# Substitutions in a minibinder against Protein CEPU-1

The binder covers a patch of strands and adjoining loops on Protein CEPU-1 from Trichonephila. Leucine, isoleucine and methionine side chains lie there among polar ones such as histidine, glutamine and asparagine. The binder, 69 residues long, lays two helices across this surface.

Target sequence, which may be one domain of the protein: MYCKKMEHALKRQQNFQVPFFAETASNLTVAEGRTATLPCVVENLGNYRLAWIHKDRHNLLTLHDQVITRNPRISIHHNNYRSWWLEIKDVKLEDSGHYMCQINTAPMISQTRHLEVVGNV

Starting binder: MSEEEEEFIEEFIRLLEKMVEQVEEYLAGMDDSDEDARKKREIIELFREMFILNVEFFKRELEERRRAQ

Predicted starting complex, target first:
Amino acid sequence: MYCKKMEHALKRQQNFQVPFFAETASNLTVAEGRTATLPCVVENLGNYRLAWIHKDRHNLLTLHDQVITRNPRISIHHNNYRSWWLEIKDVKLEDSGHYMCQINTAPMISQTRHLEVVGNV
Amino acid sequence: MSEEEEEFIEEFIRLLEKMVEQVEEYLAGMDDSDEDARKKREIIELFREMFILNVEFFKRELEERRRAQ
Repeated sequence: MYCKKMEHALKRQQNFQVPFFAETASNLTVAEGRTATLPCVVENLGNYRLAWIHKDRHNLLTLHDQVITRNPRISIHHNNYRSWWLEIKDVKLEDSGHYMCQINTAPMISQTRHLEVVGNV
Repeated sequence: MSEEEEEFIEEFIRLLEKMVEQVEEYLAGMDDSDEDARKKREIIELFREMFILNVEFFKRELEERRRAQ
């Protein structure tokens, strides 16, 4: 959908240090009550910031290393600003949906992953 | 541009608009009393600005594509 003009503009702005997602997003299935771990691996993050969004609920979860949501089951972690993961403890059926890992480039880039929470019974 | 692509852009704009609302609400509720709060505010303000810029960017993209039809 985004045209070659946008891609070229991003490359010219940053030369060879444009952030990009190092892995494709795979879907996850997690049993109710367990912990879901949603990864997002980014190269060349630099001074850009990363956000997590629960797309289906239009719910902002984290901004960089800050947990914005009041959901106490959610935490955010990273290793050297490259490997990031959102943790959802004690997952519930309503946690199912699409989670977006987003980088605040101009324009922003994102990677979406589906979480399916399945019942124990 | 296909109807499916247009719907995708529209949904993305709505998502970003909701993100702006939530960031603004969070900022309004923040405690400004210490250094950690100020640093956190700076990060969150950056996101606010970037969400707004992206809303405007995608709205312009949508308008231009519709005009070209």

All structures and outcomes here are computed predictions, not measurements. Each round modifies the running best, initially the starting binder, and is compared with it.

## Round 1: F51W

Problem: Say whether F51W hurts or helps predicted binding.

Solution: It helps. On binder helix 2, Phe51 rests against target Leu63 and Met108. Trp51 lies against target Leu60 and Leu63 and hydrogen bonds to Gln102. Tryptophan's ring NH, which phenylalanine lacks, probably suits this mixed greasy and polar spot.

Elsewhere, binder Ile43 gains target Leu63 and His64, while binder Asn54 loses its backbone bond to target Met108 and binder Phe57 leaves target Pro107. F51W is carried forward.

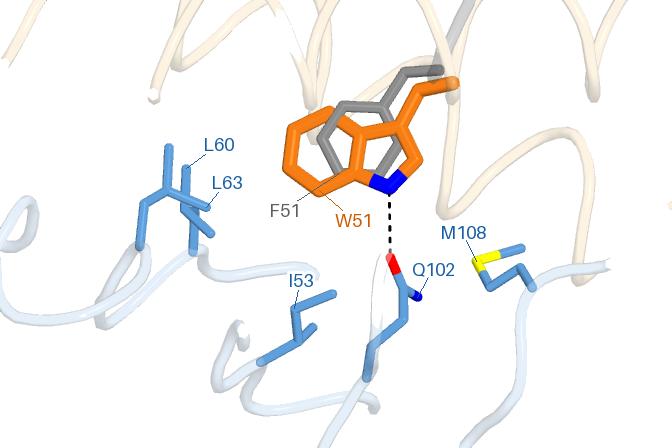
F51W, with the old side chain in gray overlaid on the new pose, the new one in orange, and target Ile53, Leu60, Leu63, Gln102 and Met108 in blue. In every panel, a dashed line is a polar contact in that particular model; the description keeps to bonds found in a majority of the models.

## Round 2: L16F/F47G

Problem: Would L16F/F47G tighten or loosen the modelled grip?

Solution: Loosen it greatly. On helix 1, Phe16 keeps leucine's contact with target Met108 and adds Ile53 and Gln102. On helix 2, Phe47 spans target Arg49, Leu50, Ala51, Leu63 and Asn104, whereas Gly47 only grazes Leu63 and Asn104. Losing that ring for a poor helix former is the likelier cause, though neither substitution is tested alone.

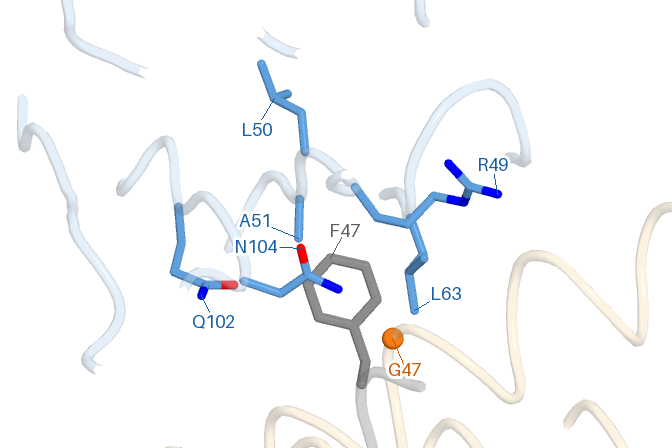
F47G beside target Arg49, Leu50, Ala51, Leu63 and Asn104.

## Round 3: M19H/E49Q

Problem: For M19H/E49Q, indicate the direction of any change in predicted binding.

Solution: Steeply downward. Met19, on helix 1, nestles among target Ile53, His58, Asn59 and Leu60, and histidine keeps all but Asn59. Position 49, on helix 2, has no lasting contact either way. A rigid polar ring may suit this largely hydrophobic site less than flexible methionine does, but the small contact change hardly explains so large a drop.

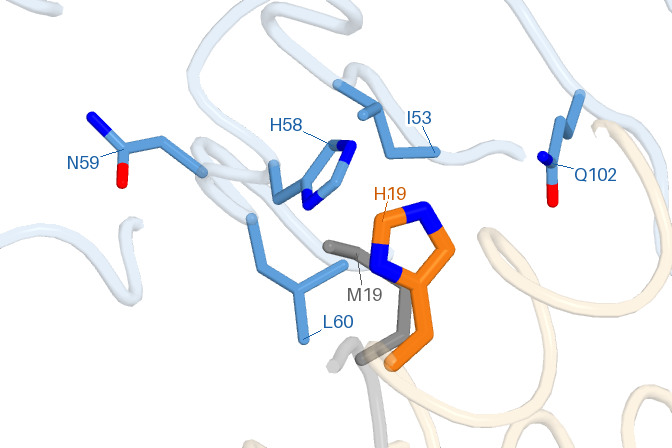
M19H among target Ile53, His58, Asn59 and Leu60.

## Round 4: I43L

Problem: Is I43L expected to hurt or help binding?

Solution: Neither. Ile43, on helix 2, meets target Leu63 and His64, and leucine also reaches Arg49 and Gln66. These similar side chains seem to serve equally well despite the extra contacts. The running best keeps Ile43.

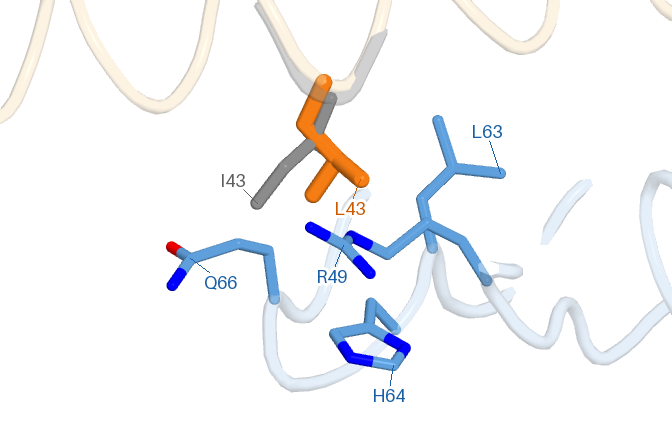
I43L, with the old binder overlaid on the new pose, near target Arg49, Leu63, His64 and Gln66.

## Round 5: F47W/F57I

Problem: Would F47W/F57I tighten or loosen the predicted hold?

Solution: Loosen it sharply. On helix 2, Trp47 retains phenylalanine's partners and adds target Gln102 and Met108. Ile57 reaches target Ala106 and Pro107, where Phe57 has no stable contact. Binder Trp51 and Asn54 also gain contacts.

However, binder Leu15, Met19 and Ile43 lose target Lys55, Asn59 and Leu63, respectively. The larger ring may shift how the helices sit, although its effect cannot be separated from that of F57I.

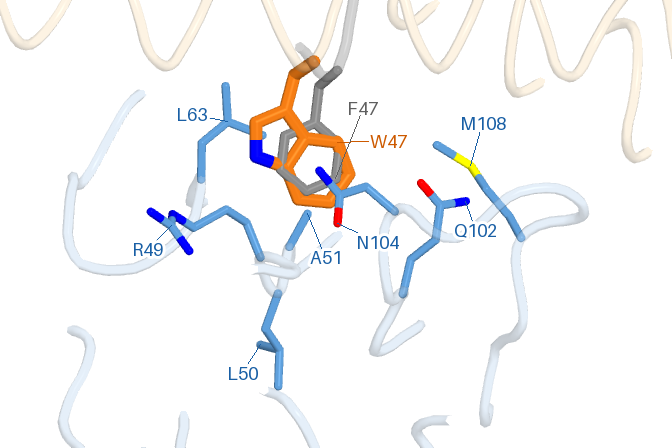
F47W with target Arg49, Leu63, Gln102, Asn104 and Met108.

## Round 6: L46M

Problem: Which way, if any, does L46M move computed binding?

Solution: Neither way. Leu46, on helix 2, skims target Arg49 and Asn104, while methionine settles against Arg49. This apparently peripheral contact seems to add little, and Leu46 stays.

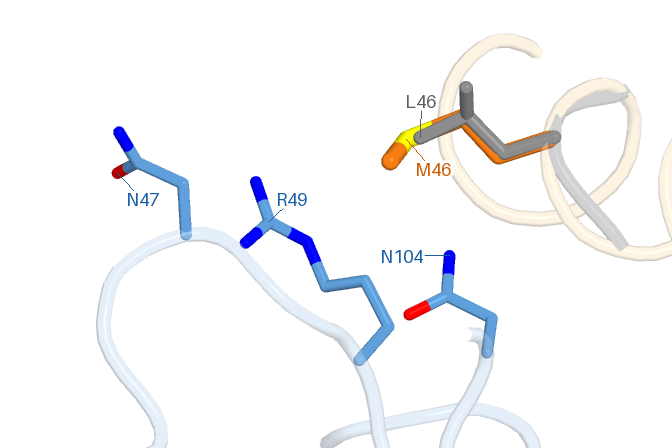
L46M near target Asn47, Arg49 and Asn104.

## Round 7: Q22S

Problem: Say whether Q22S hurts or helps modelled binding.

Solution: It hurts badly. Gln22, on helix 1, hydrogen bonds to the backbone of target His58 and Leu60. Serine only brushes His58, and binder Met19 loses target Asn59. Though polar, serine is probably too short to reach those backbone groups.

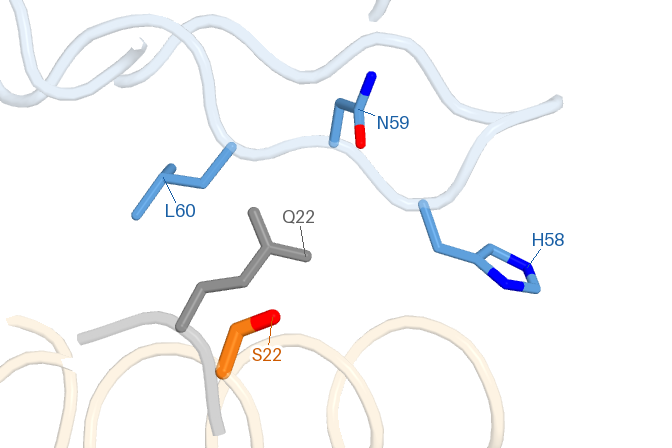
Q22S facing target His58, Asn59 and Leu60.

## Round 8: E49G

Problem: Would E49G tighten or loosen the predicted grip?

Solution: Neither, likely. Neither glutamate nor glycine at this helix 2 position steadily engages the target, and Glu49 stays. This tolerance suggests that M19H is the costly part of round 3.

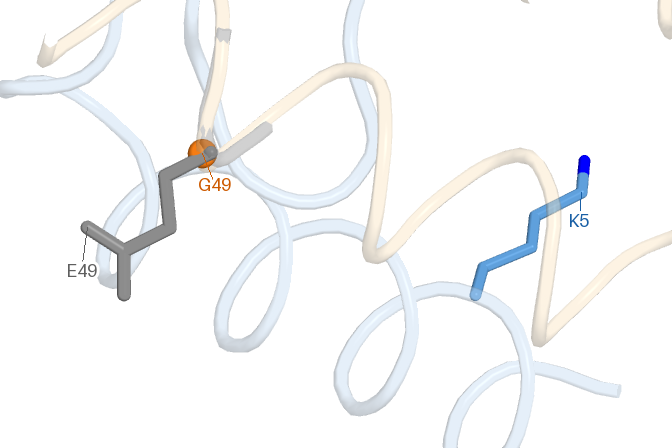
E49G with target Lys5.

## Round 9: K18D/M50N

Problem: For K18D/M50N, indicate the direction of any change in predicted binding.

Solution: Upward: predicted binding improves. On helix 1, Lys18 leans on target His58, and Asp18 adds a hydrogen bond to that contact. On helix 2, Met50 touches target Asn104 and Met108, whereas Asn50 stays against Asn104 and bonds to the backbone of target Asn104 and Thr105. Binder Lys40 gains target Ile68, and binder Asn54 recovers its bond to the target's Met108 backbone.

Short polar side chains plausibly match these loop and strand groups better, though neither substitution can be credited alone. Both join F51W in the running best.

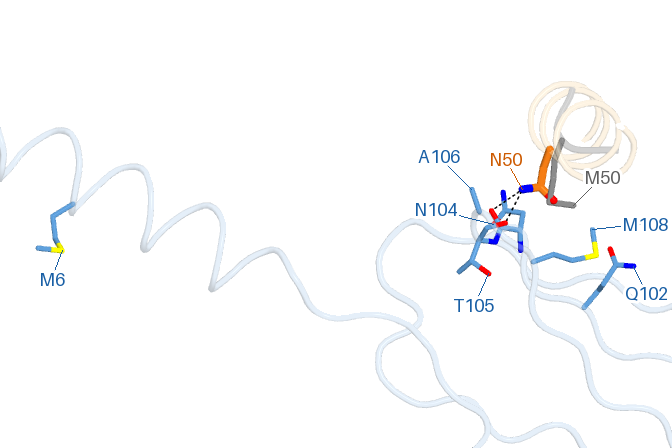
M50N beside target Gln102, Asn104, Thr105, Ala106 and Met108.

## Round 10: V23A/R65K

Problem: Does V23A/R65K hurt or help computed binding?

Solution: Neither. Val23, on helix 1, scarcely reaches target Leu60 and Leu63, so alanine probably forfeits little by falling short. Position 65, on helix 2, stays off the interface. Binder Ile43 picks up target Arg49, but the pair is not kept.

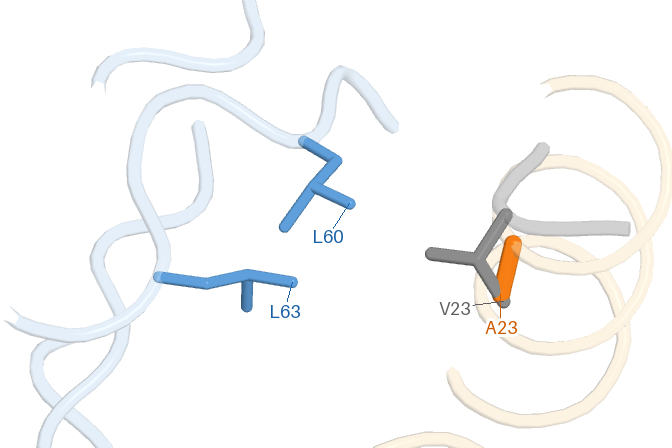
V23A near target Leu60 and Leu63.

## Round 11: E17Q

Problem: Would E17Q tighten or loosen the modelled hold?

Solution: Neither, likely. Position 17, on helix 1, has no persistent target partner before or after, so its charge appears unimportant. Glu17 stays.

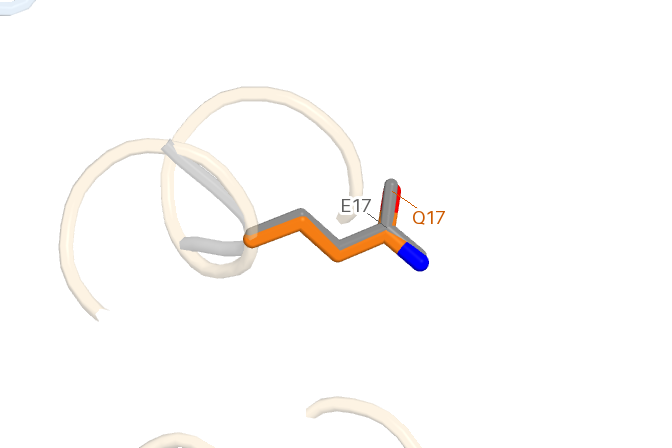
E17Q, with no target residue near enough to draw.

## Round 12: E6I/I43L

Problem: Which way, if any, does E6I/I43L shift predicted binding?

Solution: It stays about level. Position 6, on helix 1, remains outside the interface. Binder Ile43 now meets target Leu63, His64 and Gln66, and leucine adds Arg49, while binder Ile44 loses target Ile68. As in round 4, leucine offers no evident advantage, and neither substitution is kept.

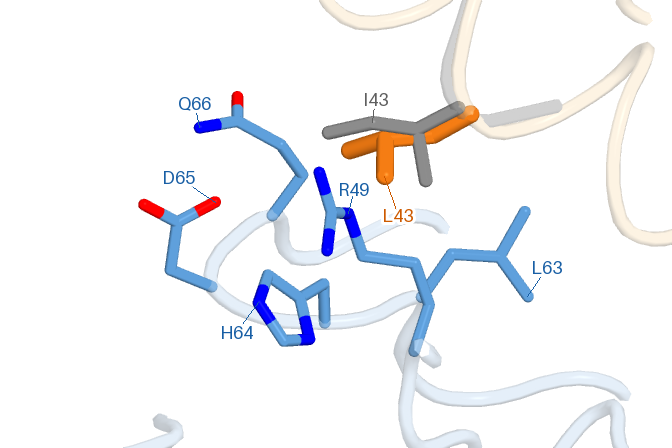
I43L among target Arg49, Leu63, His64, Asp65 and Gln66.

## Round 13: L15T

Problem: Say whether L15T hurts or helps predicted binding.

Solution: It hurts. Leu15, on helix 1, fits against target His58 and Met100. Threonine loses Met100 and hardly reaches His58, so it is probably too short and polar to cover this patch.

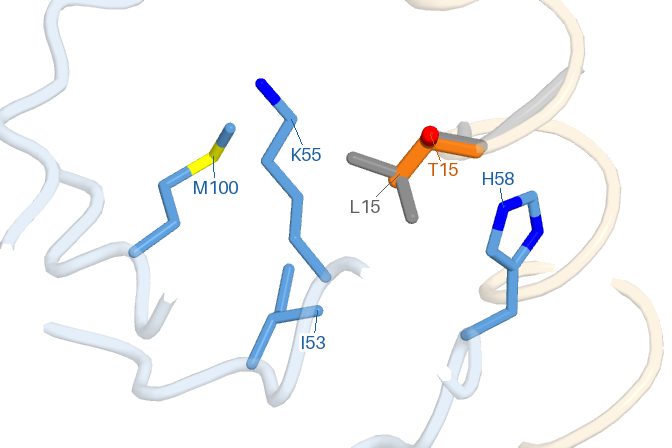
L15T opposite target Ile53, Lys55, His58 and Met100.

## Round 14: E11D

Problem: Would E11D tighten or loosen the computed grip?

Solution: Probably neither. The substitution shortens a helix 1 side chain while preserving its charge, and neither form holds a target contact. Glu11 stays.

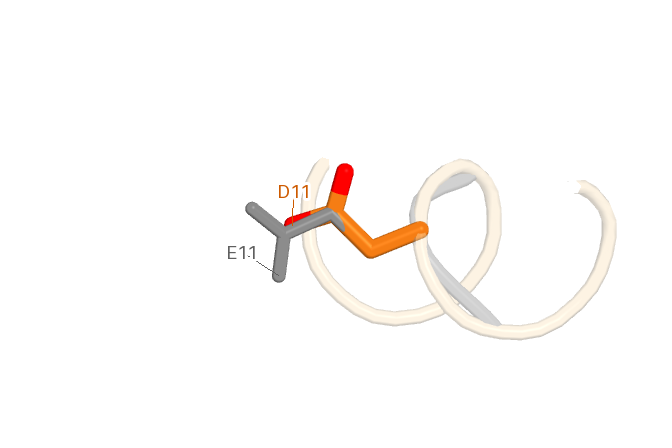
E11D, with no target residue within drawing range.

## Round 15: R66K

Problem: For R66K, indicate the direction of any change in modelled binding.

Solution: No clear change. One positive residue replaces another near the end of helix 2, and neither engages the target. Arg66 stays.

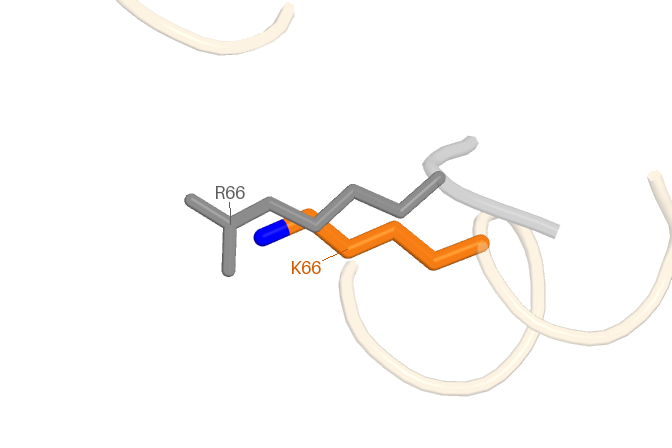
R66K, with no target residue close enough to show.

## Round 16: F12I/V23W

Problem: Is F12I/V23W expected to hurt or help binding?

Solution: It hurts severely. On helix 1, Phe12 covers target Met100 and Met108, which isoleucine merely grazes. Trp23 finds no stable contact in place of valine's faint ones. Binder Gln22 loses its bond to target Leu60 and binder Trp51 leaves target Leu63, although binder Lys40, Ile43 and Phe57 gain contacts.

Methionines pack well against aromatic rings, so removing Phe12 may be costly, and bulky Trp23 may disturb its neighbors. Either could be responsible.

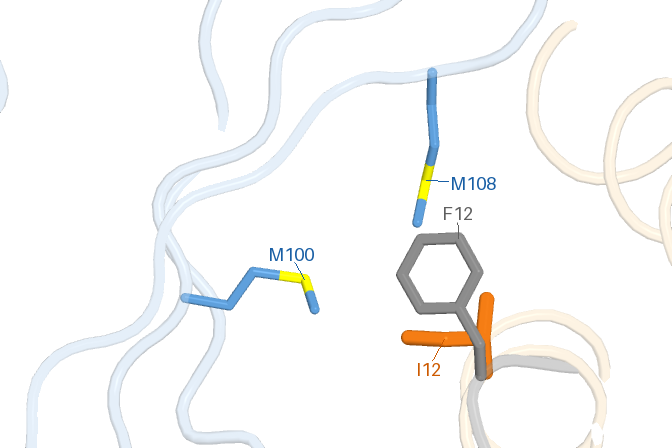
F12I, with the old binder overlaid on the new pose, beside target Met100 and Met108.

## Round 17: R14A

Problem: Would R14A tighten or loosen the predicted hold?

Solution: Neither, likely. On helix 1, arginine and alanine alike make only glancing contact with target His58. The long charged side chain seems dispensable, though the running best retains it.

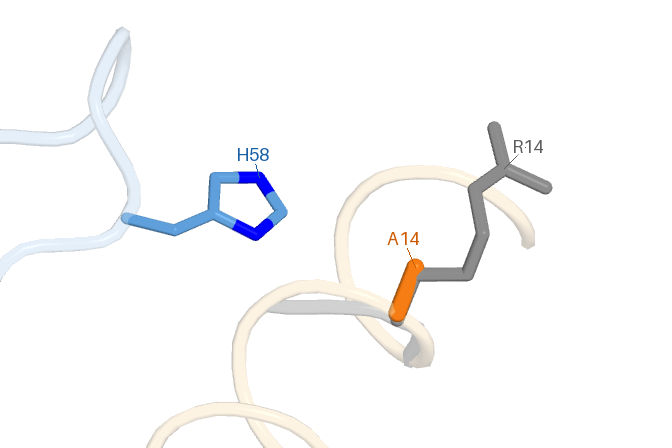
R14A near target His58.

## Round 18: Q22P

Problem: Which way, if any, does Q22P move computed binding?

Solution: Far downward. Proline gives up binder Gln22's bonds to the backbone of target His58 and Leu60, and binder Lys40 loses target Ile68. Proline may also distort helix 1, but serine's similar result points to the missing hydrogen bonds as a shared cause.

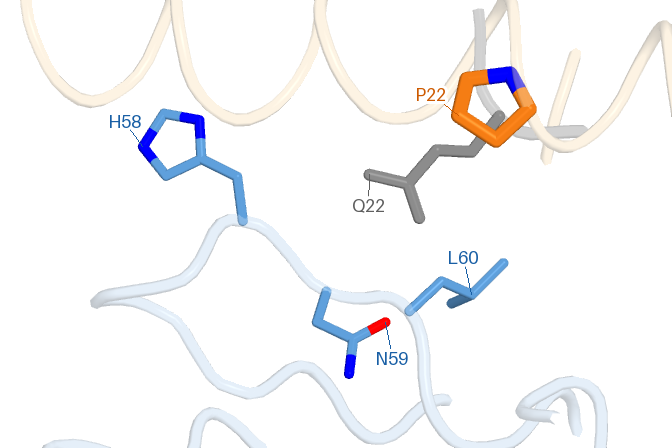
Q22P facing target His58, Asn59 and Leu60.

## Round 19: R14Y/M19H

Problem: Say whether R14Y/M19H hurts or helps predicted binding.

Solution: It hurts. On helix 1, Tyr14 presses against target His58, which arginine only skims. His19 keeps methionine's contacts with target Ile53 and Leu60, loses His58 and hydrogen bonds to Gln102. Binder Gln22, Asn54 and Phe57 also gain contacts. Both His19 variants fare worse, suggesting that a new hydrogen bond cannot replace methionine's hydrophobic fit, though M19H is never tested alone.

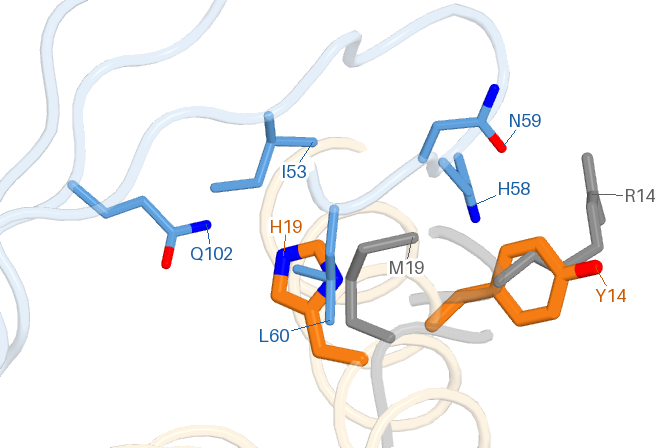
R14Y/M19H with target Ile53, His58, Asn59, Leu60 and Gln102.

## The overall best: K18D/M50N/F51W

The design from round 9 finishes as the best. Its interface is modelled with confidence, and it is predicted to bind better than the starting binder.

Final binder: MSEEEEEFIEEFIRLLEDMVEQVEEYLAGMDDSDEDARKKREIIELFRENWILNVEFFKRELEERRRAQ

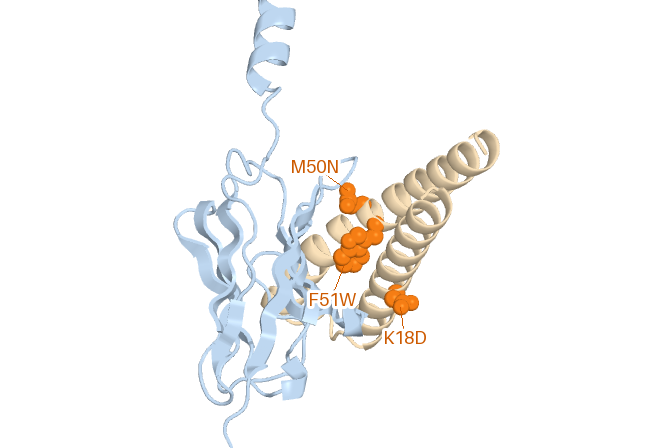
The whole final complex, with the target in pale blue, the binder in pale orange and the K18D/M50N/F51W side chains as orange spheres.

## What this target wants from a binder

The predictions favor a hydrophobic core with well-placed hydrogen bonds around it. On binder helix 1, that means aromatic Phe12 over target Met100 and Met108, nonpolar Leu15 against target His58 and Met100, and flexible Met19 against target Ile53 and Leu60. Binder Gln22 supplies the length and amide group to bond to the target backbone.

On helix 2, they favor Phe47 across the patch around target Ala51 and Leu63, and Trp51, which combines packing with a bond to target Gln102. Binder Asp18 and Asn50 are favored as a pair, bonding to target His58 and the Asn104–Thr105 loop, respectively. Binder position 43 accepts isoleucine or leucine, and positions with little target contact, such as 11, 17 and 66, show no gain from the changes tried.

The predictions argue against serine or proline at binder position 22 and threonine at 15. With less certainty, because the substitutions come in pairs, they disfavor histidine at 19, glycine or tryptophan at 47, and isoleucine at 12 together with tryptophan at 23. They favor preserving the fit of the core over simply adding contacts.